# Substitutions in a minibinder against a Chloroflexota response regulator

Target, a response regulator transcription factor from a Chloroflexota bacterium (possibly a single domain): MSFGPPSVLPASPRVVIVDADRRIQQSLADLLGVTGEVQVVGRAGDVRAALELVDRERPDVVLMDPRLPDIDAGLALITGIARAWPSMRVVLTGWNDTAGHMPLDATDTAYVSKSATPEQFSAAIVLACCPV

Starting minibinder, 90 residues: MFKEKDYTISIRVYKAPPSSSSSSDEIDHELSYIDEKKVGKKVYERAKKLLEEKRKELEKEEGIFLIVARVEDPNGNIHVMPELLRRKKQ

In silico complex, binder last:
């Protein structure tokens, strides 16, 4: 199986959404559906549900708001994912200064604002799983 | 840099539910990175040892666990050392 460097035309990245707000989960799933460039395969609202979901679905990217319910929980989840599933990528999302409160250089994660367009969200996810 | 006794070290465990939905009371605390240079060797080694002890305890159980050693310094800064354990019964 070849997921690293593509050997054929790449399939759409499989994405799970992790956000404590269920309405935000739905809005993000709808937003990502607009471009057709990614496939949302699940949604979770806390660390425990996210662990079950990523183990079951094995997505390419986790789109995560780290407030689960606080940033410490999100940081722990990001780190656990990176250690247990080294090929799985995380893209962070949030409002305003969420990125400024995360040690992003230590987690090798990208950030996309919740005010971003559908195209910007999809591009961030595609870039995260298929960097050049 | 603070003295070892001034740090609070604890362990938190998040257990993924079985396929549907058992809410668990095992999750009882939250964390962020532990760095030996920031907390000192003694605190780092104690946190690492507590994490290893919890991992050994949980290796006997089936499931997915995020195990987190948590260190709070006197300024209220939180440092974590997380470890994910996936245990399948044979």
């Amino acid at each position: 199986m070849s997921f690293g460097p593509p050997s054929v035309l790449p399939a759409s990245p499989r994405v799970v959404i992790v956000d404590a707000d269920r309405r935000i989960q739905q809005s993000l799933a709808d937003l990502l559906g607009v471009t057709g460039e990614v496939q949302v395969v699940g949604r979770a609202g806390d660390v425990r549900a996210a662990l079950e979901l990523v183990d079951r679905e094995r997505p390419d990217v986790v789109l995560m708001d780290p407030r689960l319910p606080d940033i410490d929980a999100g940081l722990a989840l990001i780190t656990g994912i990176a250690r247990a599933w080294p090929s799985m990528r995380v893209v962070l999302t949030g409002w305003n200064d969420t990125a400024g409160h995360m040690p992003l250089d230590a987690t090798d994660t990208a950030y996309v604002s919740k005010s971003a367009t559908p195209e910007q969200f999809s591009a961030a996810i595609v870039l995260a799983c298929c960097p050049v | 840099m603070f003295k070892e006794k001034d740090y609070t070290i604890s362990i938190r465990v998040y257990k993924a539910p079985p396929s549907s939905s058992s809410s668990s009371d095992e999750i009882d605390h939250e964390l962020s990175y532990i760095d030996e240079k920031k907390v000192g060797k003694k605190v780092y080694e104690r946190a690492k040892k507590l994490l290893e002890e919890k991992r050994k305890e949980l290796e006997k159980e089936e499931g997915i666990f995020l195990i987190v050693a948590r260190v709070e310094d006197p300024n209220g800064n939180i440092h974590v050392m997380p470890e994910l354990l996936r245990r399948k019964k044979q």

The target site is mostly helical. It combines nonpolar residues, such as Val47, Leu51, Leu75, Ala76 and Ala84, with charged ones, such as Asp55, Asp72 and Arg83, and takes in loop residues Arg58, Asp70 and Trp85.

Every structure and outcome here is computed, and none is measured. Each trial alters the binder and is compared with the best design so far, initially the starting sequence, for which no binding position is confidently predicted.

## Trial 1: A16L

Binder Ala16, in strand 1, has no assignable contacts yet. Leucine ranks worse and is dropped. The binder's placement remains uncertain, so contacts offer no explanation.

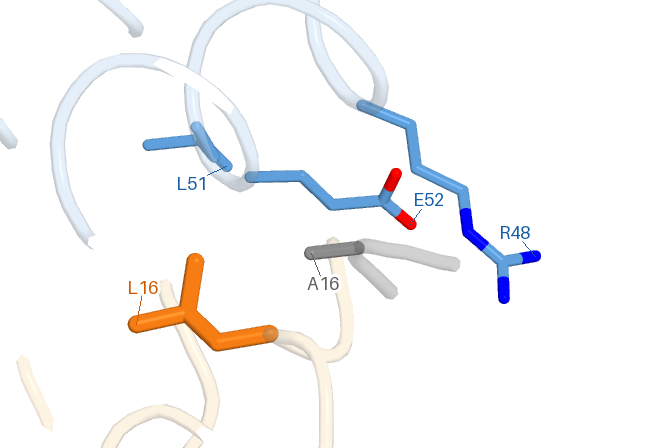
A16L near target Arg48, Leu51 and Glu52, with the old side chain gray, the new one orange and target residues blue. Here and below, any dashes link polar atoms that lie close in one sampled model; the text follows the consensus of the predictions, so the two can differ.

## Trial 2: L66V

Binder Leu66, in strand 3, likewise has no known partners. The shorter valine comes out behind in the prediction, again without a reliable model of the complex. Leucine stays.

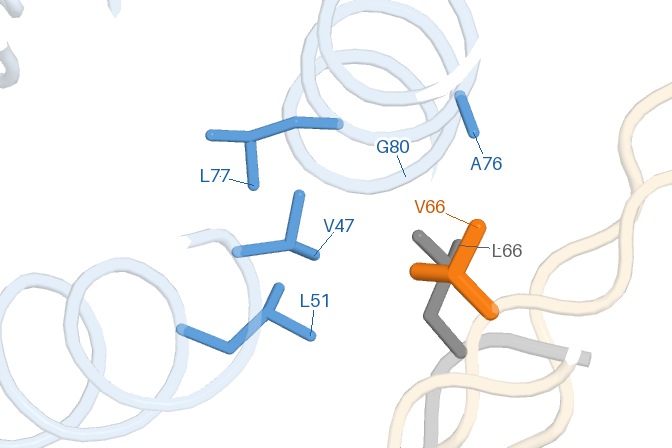
L66V near target Leu51, Ala76 and Leu77.

## Trial 3: P82N

Binder Pro82 lies in strand 4, its contacts also undefined. Asparagine is predicted to be helpful and is kept. The binder now docks confidently, with Asn82 resting against target Ala76 and hydrogen-bonding to Thr79. Besides supplying that bond, the substitution may regularize the strand, since proline lacks a backbone NH.

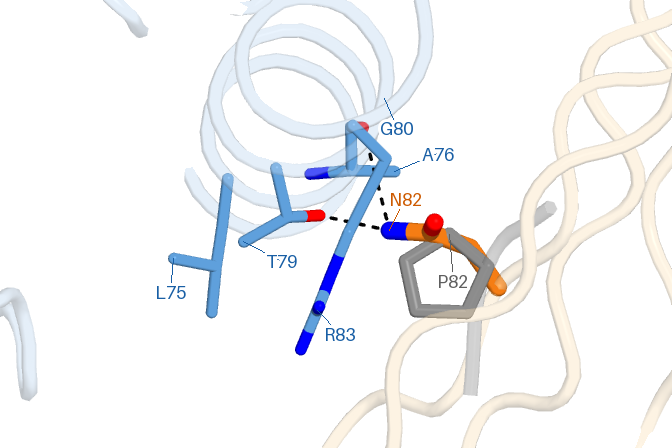
P82N near target Ala76 and Thr79.

## Trial 4: Y33N

Binder Tyr33, in a loop, makes no consistent contact with the target. The asparagine variant is superior by the score and carries forward. Asn33 only grazes target Leu75 and Arg83, while binder Ile27 gains packing against target Ala84, so the benefit may be indirect.

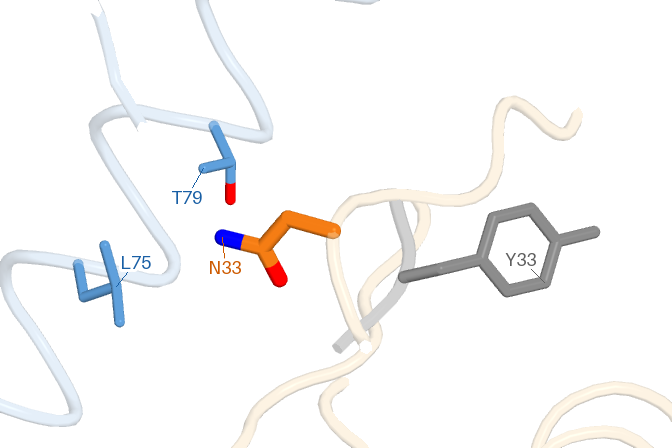
Y33N near target Leu75 and Thr79.

## Trial 5: L31M and R70I

Binder Leu31, in strand 2, brushes target Arg83, and binder Arg70, in strand 3, forms a salt bridge with target Asp72. The pair is predicted to be harmful and is discarded. Confident docking disappears. Isoleucine cannot maintain the salt bridge, a plausible cause, but the methionine may also contribute.

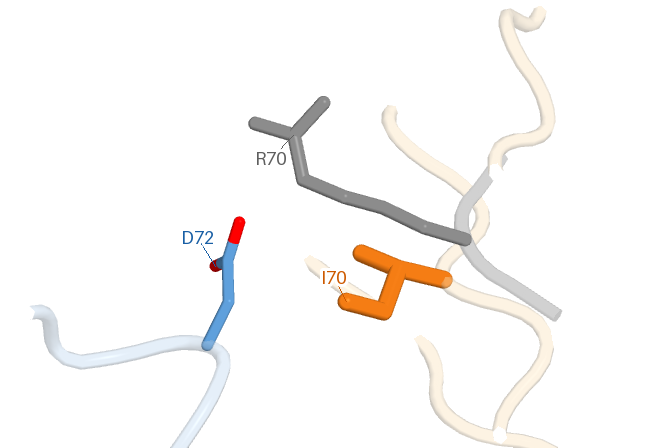
R70I near target Asp72.

## Trial 6: H29N and V80I

Binder His29, in strand 2, has no stable partner, while binder Val80, in strand 4, lies against target Leu75. This variant ranks better, and both substitutions stay. Asn29 still lacks a stable contact, but Ile80 reaches target Ala76 as well as Leu75. Fuller nonpolar coverage could explain the gain, although neither substitution is tested alone.

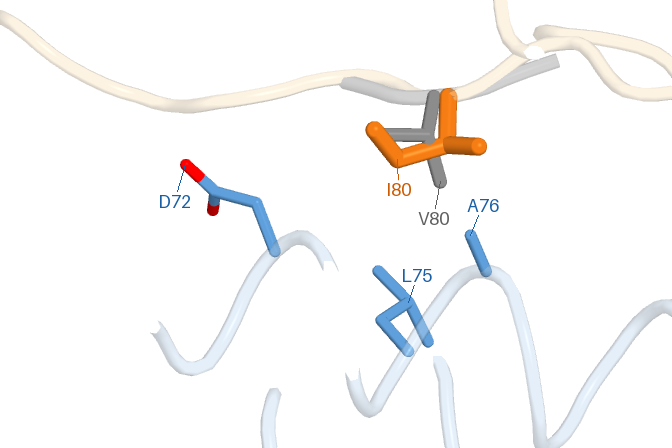
V80I near target Asp72, Leu75 and Ala76.

## Trial 7: Y14A

Binder Tyr14, in strand 1, packs against target Val47. Alanine is predicted to be highly damaging, so tyrosine stays. The variant has no dependable placement, suggesting that the ring provides an anchor that a methyl group cannot replace.

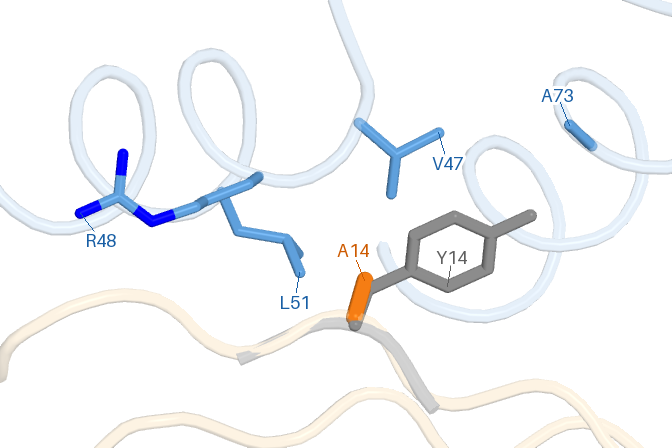
Y14A near target Val47, Arg48, Leu51 and Ala73.

## Trial 8: I80N and L84V

Both positions are in binder strand 4: Ile80 covers target Leu75 and Ala76, and Leu84 meets target Gly80, Ala84 and Trp85. The variant comes out far behind in the prediction and is dropped.

Asn80 merely skims target Asp72, Val84 no longer reaches Trp85, and binder Ser19 loses a backbone hydrogen bond to target Asp55. Both substitutions reduce nonpolar packing, which probably matters, but their shares cannot be separated.

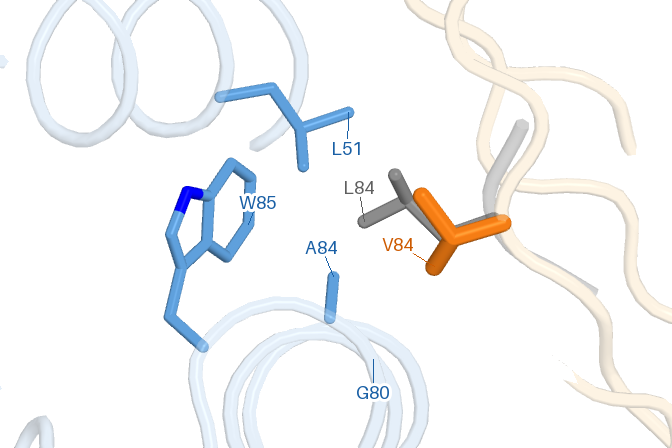
L84V near target Gly80, Ala84 and Trp85.

## Trial 9: D28S and L31V

In binder strand 2, Asp28 has no lasting target contact and Leu31 lightly touches target Arg83. Together the substitutions are predicted to be advantageous, and both are retained.

Contacts at these positions are unchanged. Elsewhere, binder Ile64 gains packing on target Leu51, and binder Asn82 regains it on target Ala76. The sheet may settle more closely, though neither substitution can be singled out.

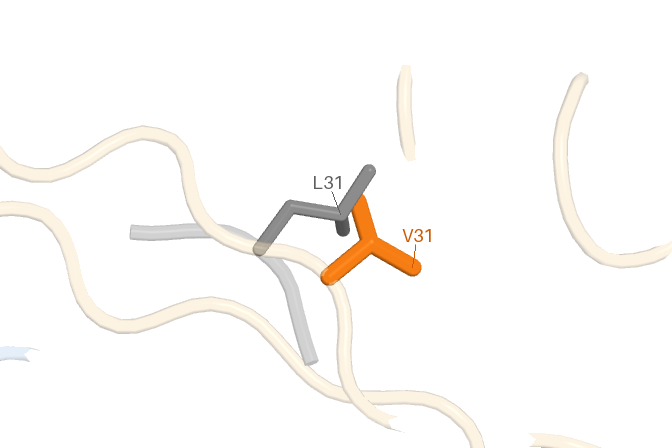
L31V, with no target residue close enough to be drawn.

## Trial 10: A16I

Binder Ala16 now sits against target Arg48 and Glu52. Isoleucine is far inferior by the score, and alanine stays. The complex is no longer confidently modelled. Since leucine also fared worse here, the position probably has little room for a large side chain.

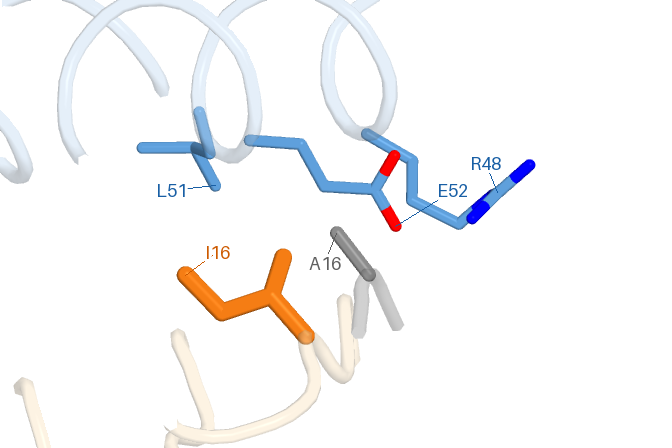
A16I near target Arg48, Leu51 and Glu52.

## Trial 11: E30L

Binder Glu30, in strand 2, makes marginal contact with target Arg83. Leucine ranks far worse and is not kept. The binder loses its defined position, more than such a light contact explains. Glutamate may offer longer-range attraction to the arginine or support the binder's own fold.

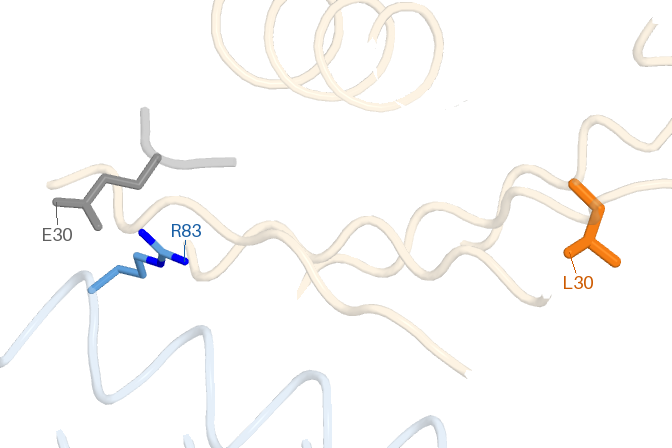
E30L near target Arg83, with the variant laid onto the earlier design's pose.

## Trial 12: P18I

Binder Pro18, in a loop, just reaches target Asp55. Isoleucine comes out ahead in the prediction and is adopted. It touches Asp55 equally lightly, and binder Ser19 loses its packing on target Arg56, so the contacts do not account for the gain.

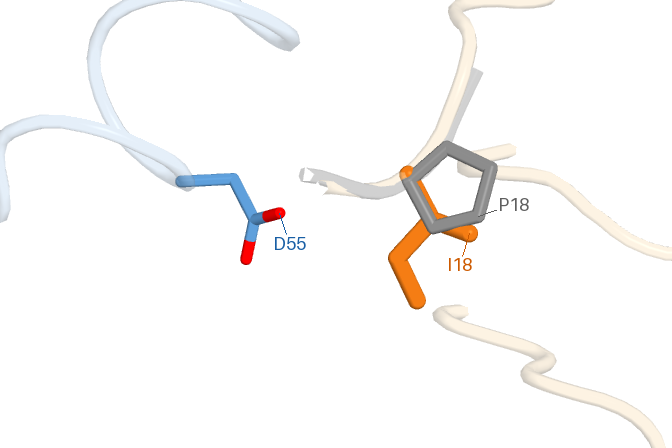
P18I near target Asp55.

## Trial 13: I18E

The new binder Ile18 grazes target Asp55. Glutamate is predicted to be very harmful, so isoleucine remains. Glu18 holds no consistent contact. Binder Ser19 returns to target Arg56, but binder Asn82 loses a hydrogen bond to the backbone of target Ala76. Repulsion between Glu18 and Asp55 may shift the binder.

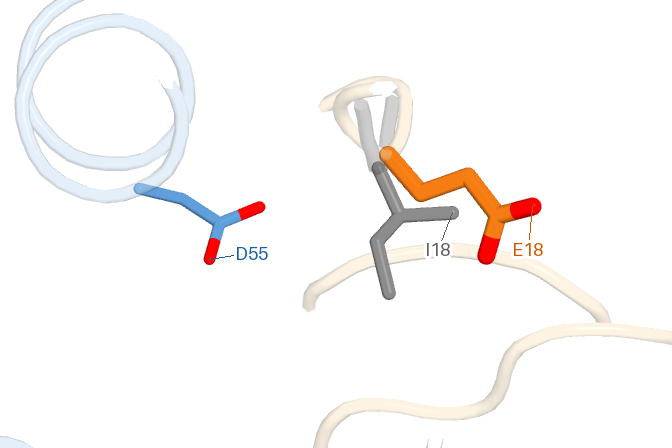
I18E near target Asp55.

## Trial 14: K38S and I78Q

Binder Lys38, in a loop, has no regular target partner, while binder Ile78, in strand 4, packs against target Asp72. The combination ranks far worse and is set aside. No reliable docking survives. Lost isoleucine packing is a reasonable suspect, but an effect of removing the lysine cannot be excluded.

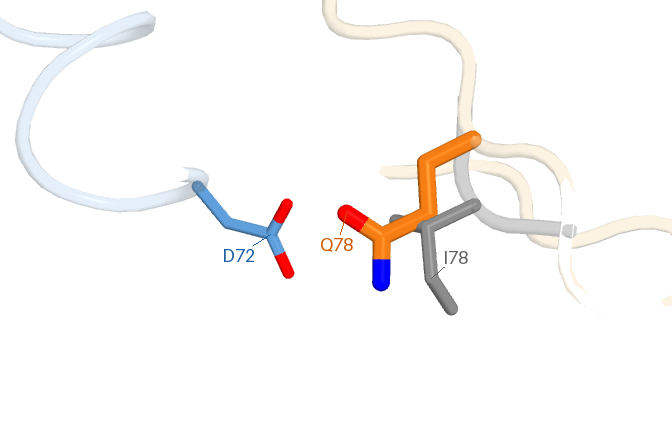
I78Q near target Asp72, with the variant laid onto the earlier design's pose.

## Trial 15: D25E

Binder Asp25, in a loop, has no persistent target contact. Glutamate is superior by the score and carries forward. Glu25 forms a salt bridge with target Arg58, probably because its extra methylene brings the charge within reach.

Binder Ile27 also gains packing on target Trp85, and binder Val31 on target Thr79 and Arg83. Binder Ser19 gives up its backbone hydrogen bond to target Asp55.

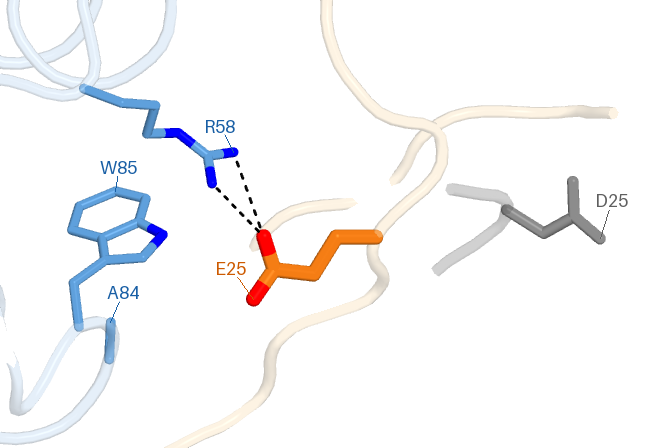
D25E near target Arg58, Ala84 and Trp85, with the old binder laid onto the new pose.

## Trial 16: I27W

Binder Ile27, in strand 2, rests on target Ala84 and Trp85. Tryptophan is predicted to be tolerated, ranking about the same, and isoleucine stays. The ring meets the same partners, while binder Leu84 trades target Ala84 for Leu51. The extra bulk seems to redistribute packing without improving it.

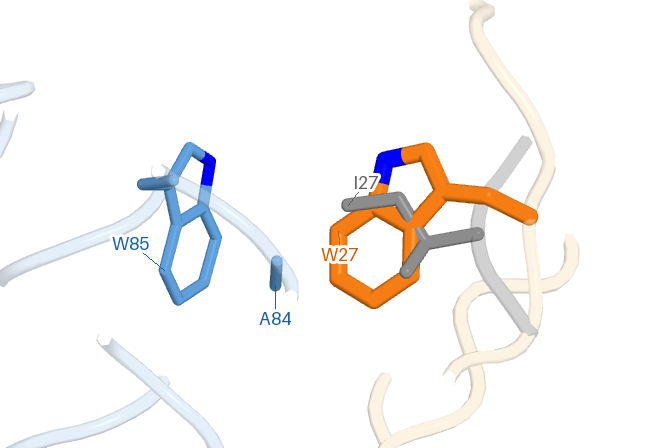
I27W near target Ala84 and Trp85.

## The resulting design

The best design overall comes from trial 15 and carries P18I, D25E, D28S, H29N, L31V, Y33N, V80I and P82N. It ranks far better than the start, and its interface is confidently predicted.

Final sequence: MFKEKDYTISIRVYKAPISSSSSSEEISNEVSNIDEKKVGKKVYERAKKLLEEKRKELEKEEGIFLIVARVEDPNGNIHIMNELLRRKKQ

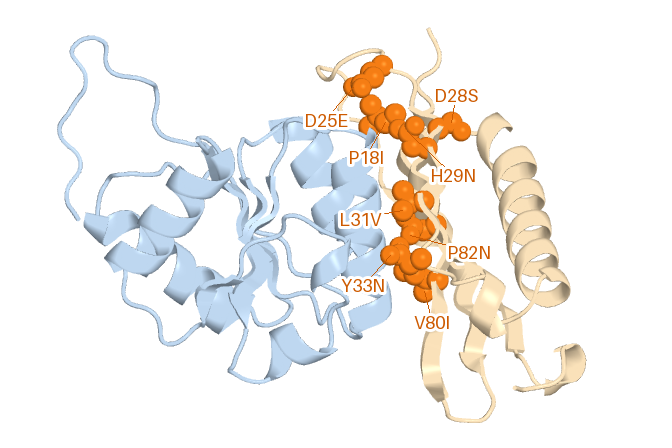
The whole final complex, with the target pale blue, the binder pale orange and side chains that differ from the start as orange spheres.

## What this target wants from a binder

The predictions favor a sheet that lays nonpolar side chains across the target's helices. Binder Tyr14 covers target Val47, Leu66 meets target Ala76 and Leu77, and Ile80 spans target Leu75 and Ala76. Binder Leu84 and Ile27 both reach target Ala84 and Trp85. Within this face, the predictions prefer a small alanine at binder position 16 and asparagine over proline at 82, where it hydrogen-bonds to target Thr79 and the Ala76 backbone.

Complementary charges surround that packing in the model. Binder Glu25 pairs with target Arg58, and binder Arg12, Arg70 and Arg86 pair with target Asp70, Asp72 and Asp55, respectively. Of these, only position 25 is tested alone.

The predictions disfavor bulk at binder position 16, alanine at 14, glutamate at 18 and leucine at 30, and find no benefit in tryptophan at 27. Shortening Leu66 also fares worse, though only before docking is established. Paired substitutions suggest, less firmly, avoiding polar replacements for binder Ile78 and Ile80, a shorter side chain at 84 and loss of the charge at 70.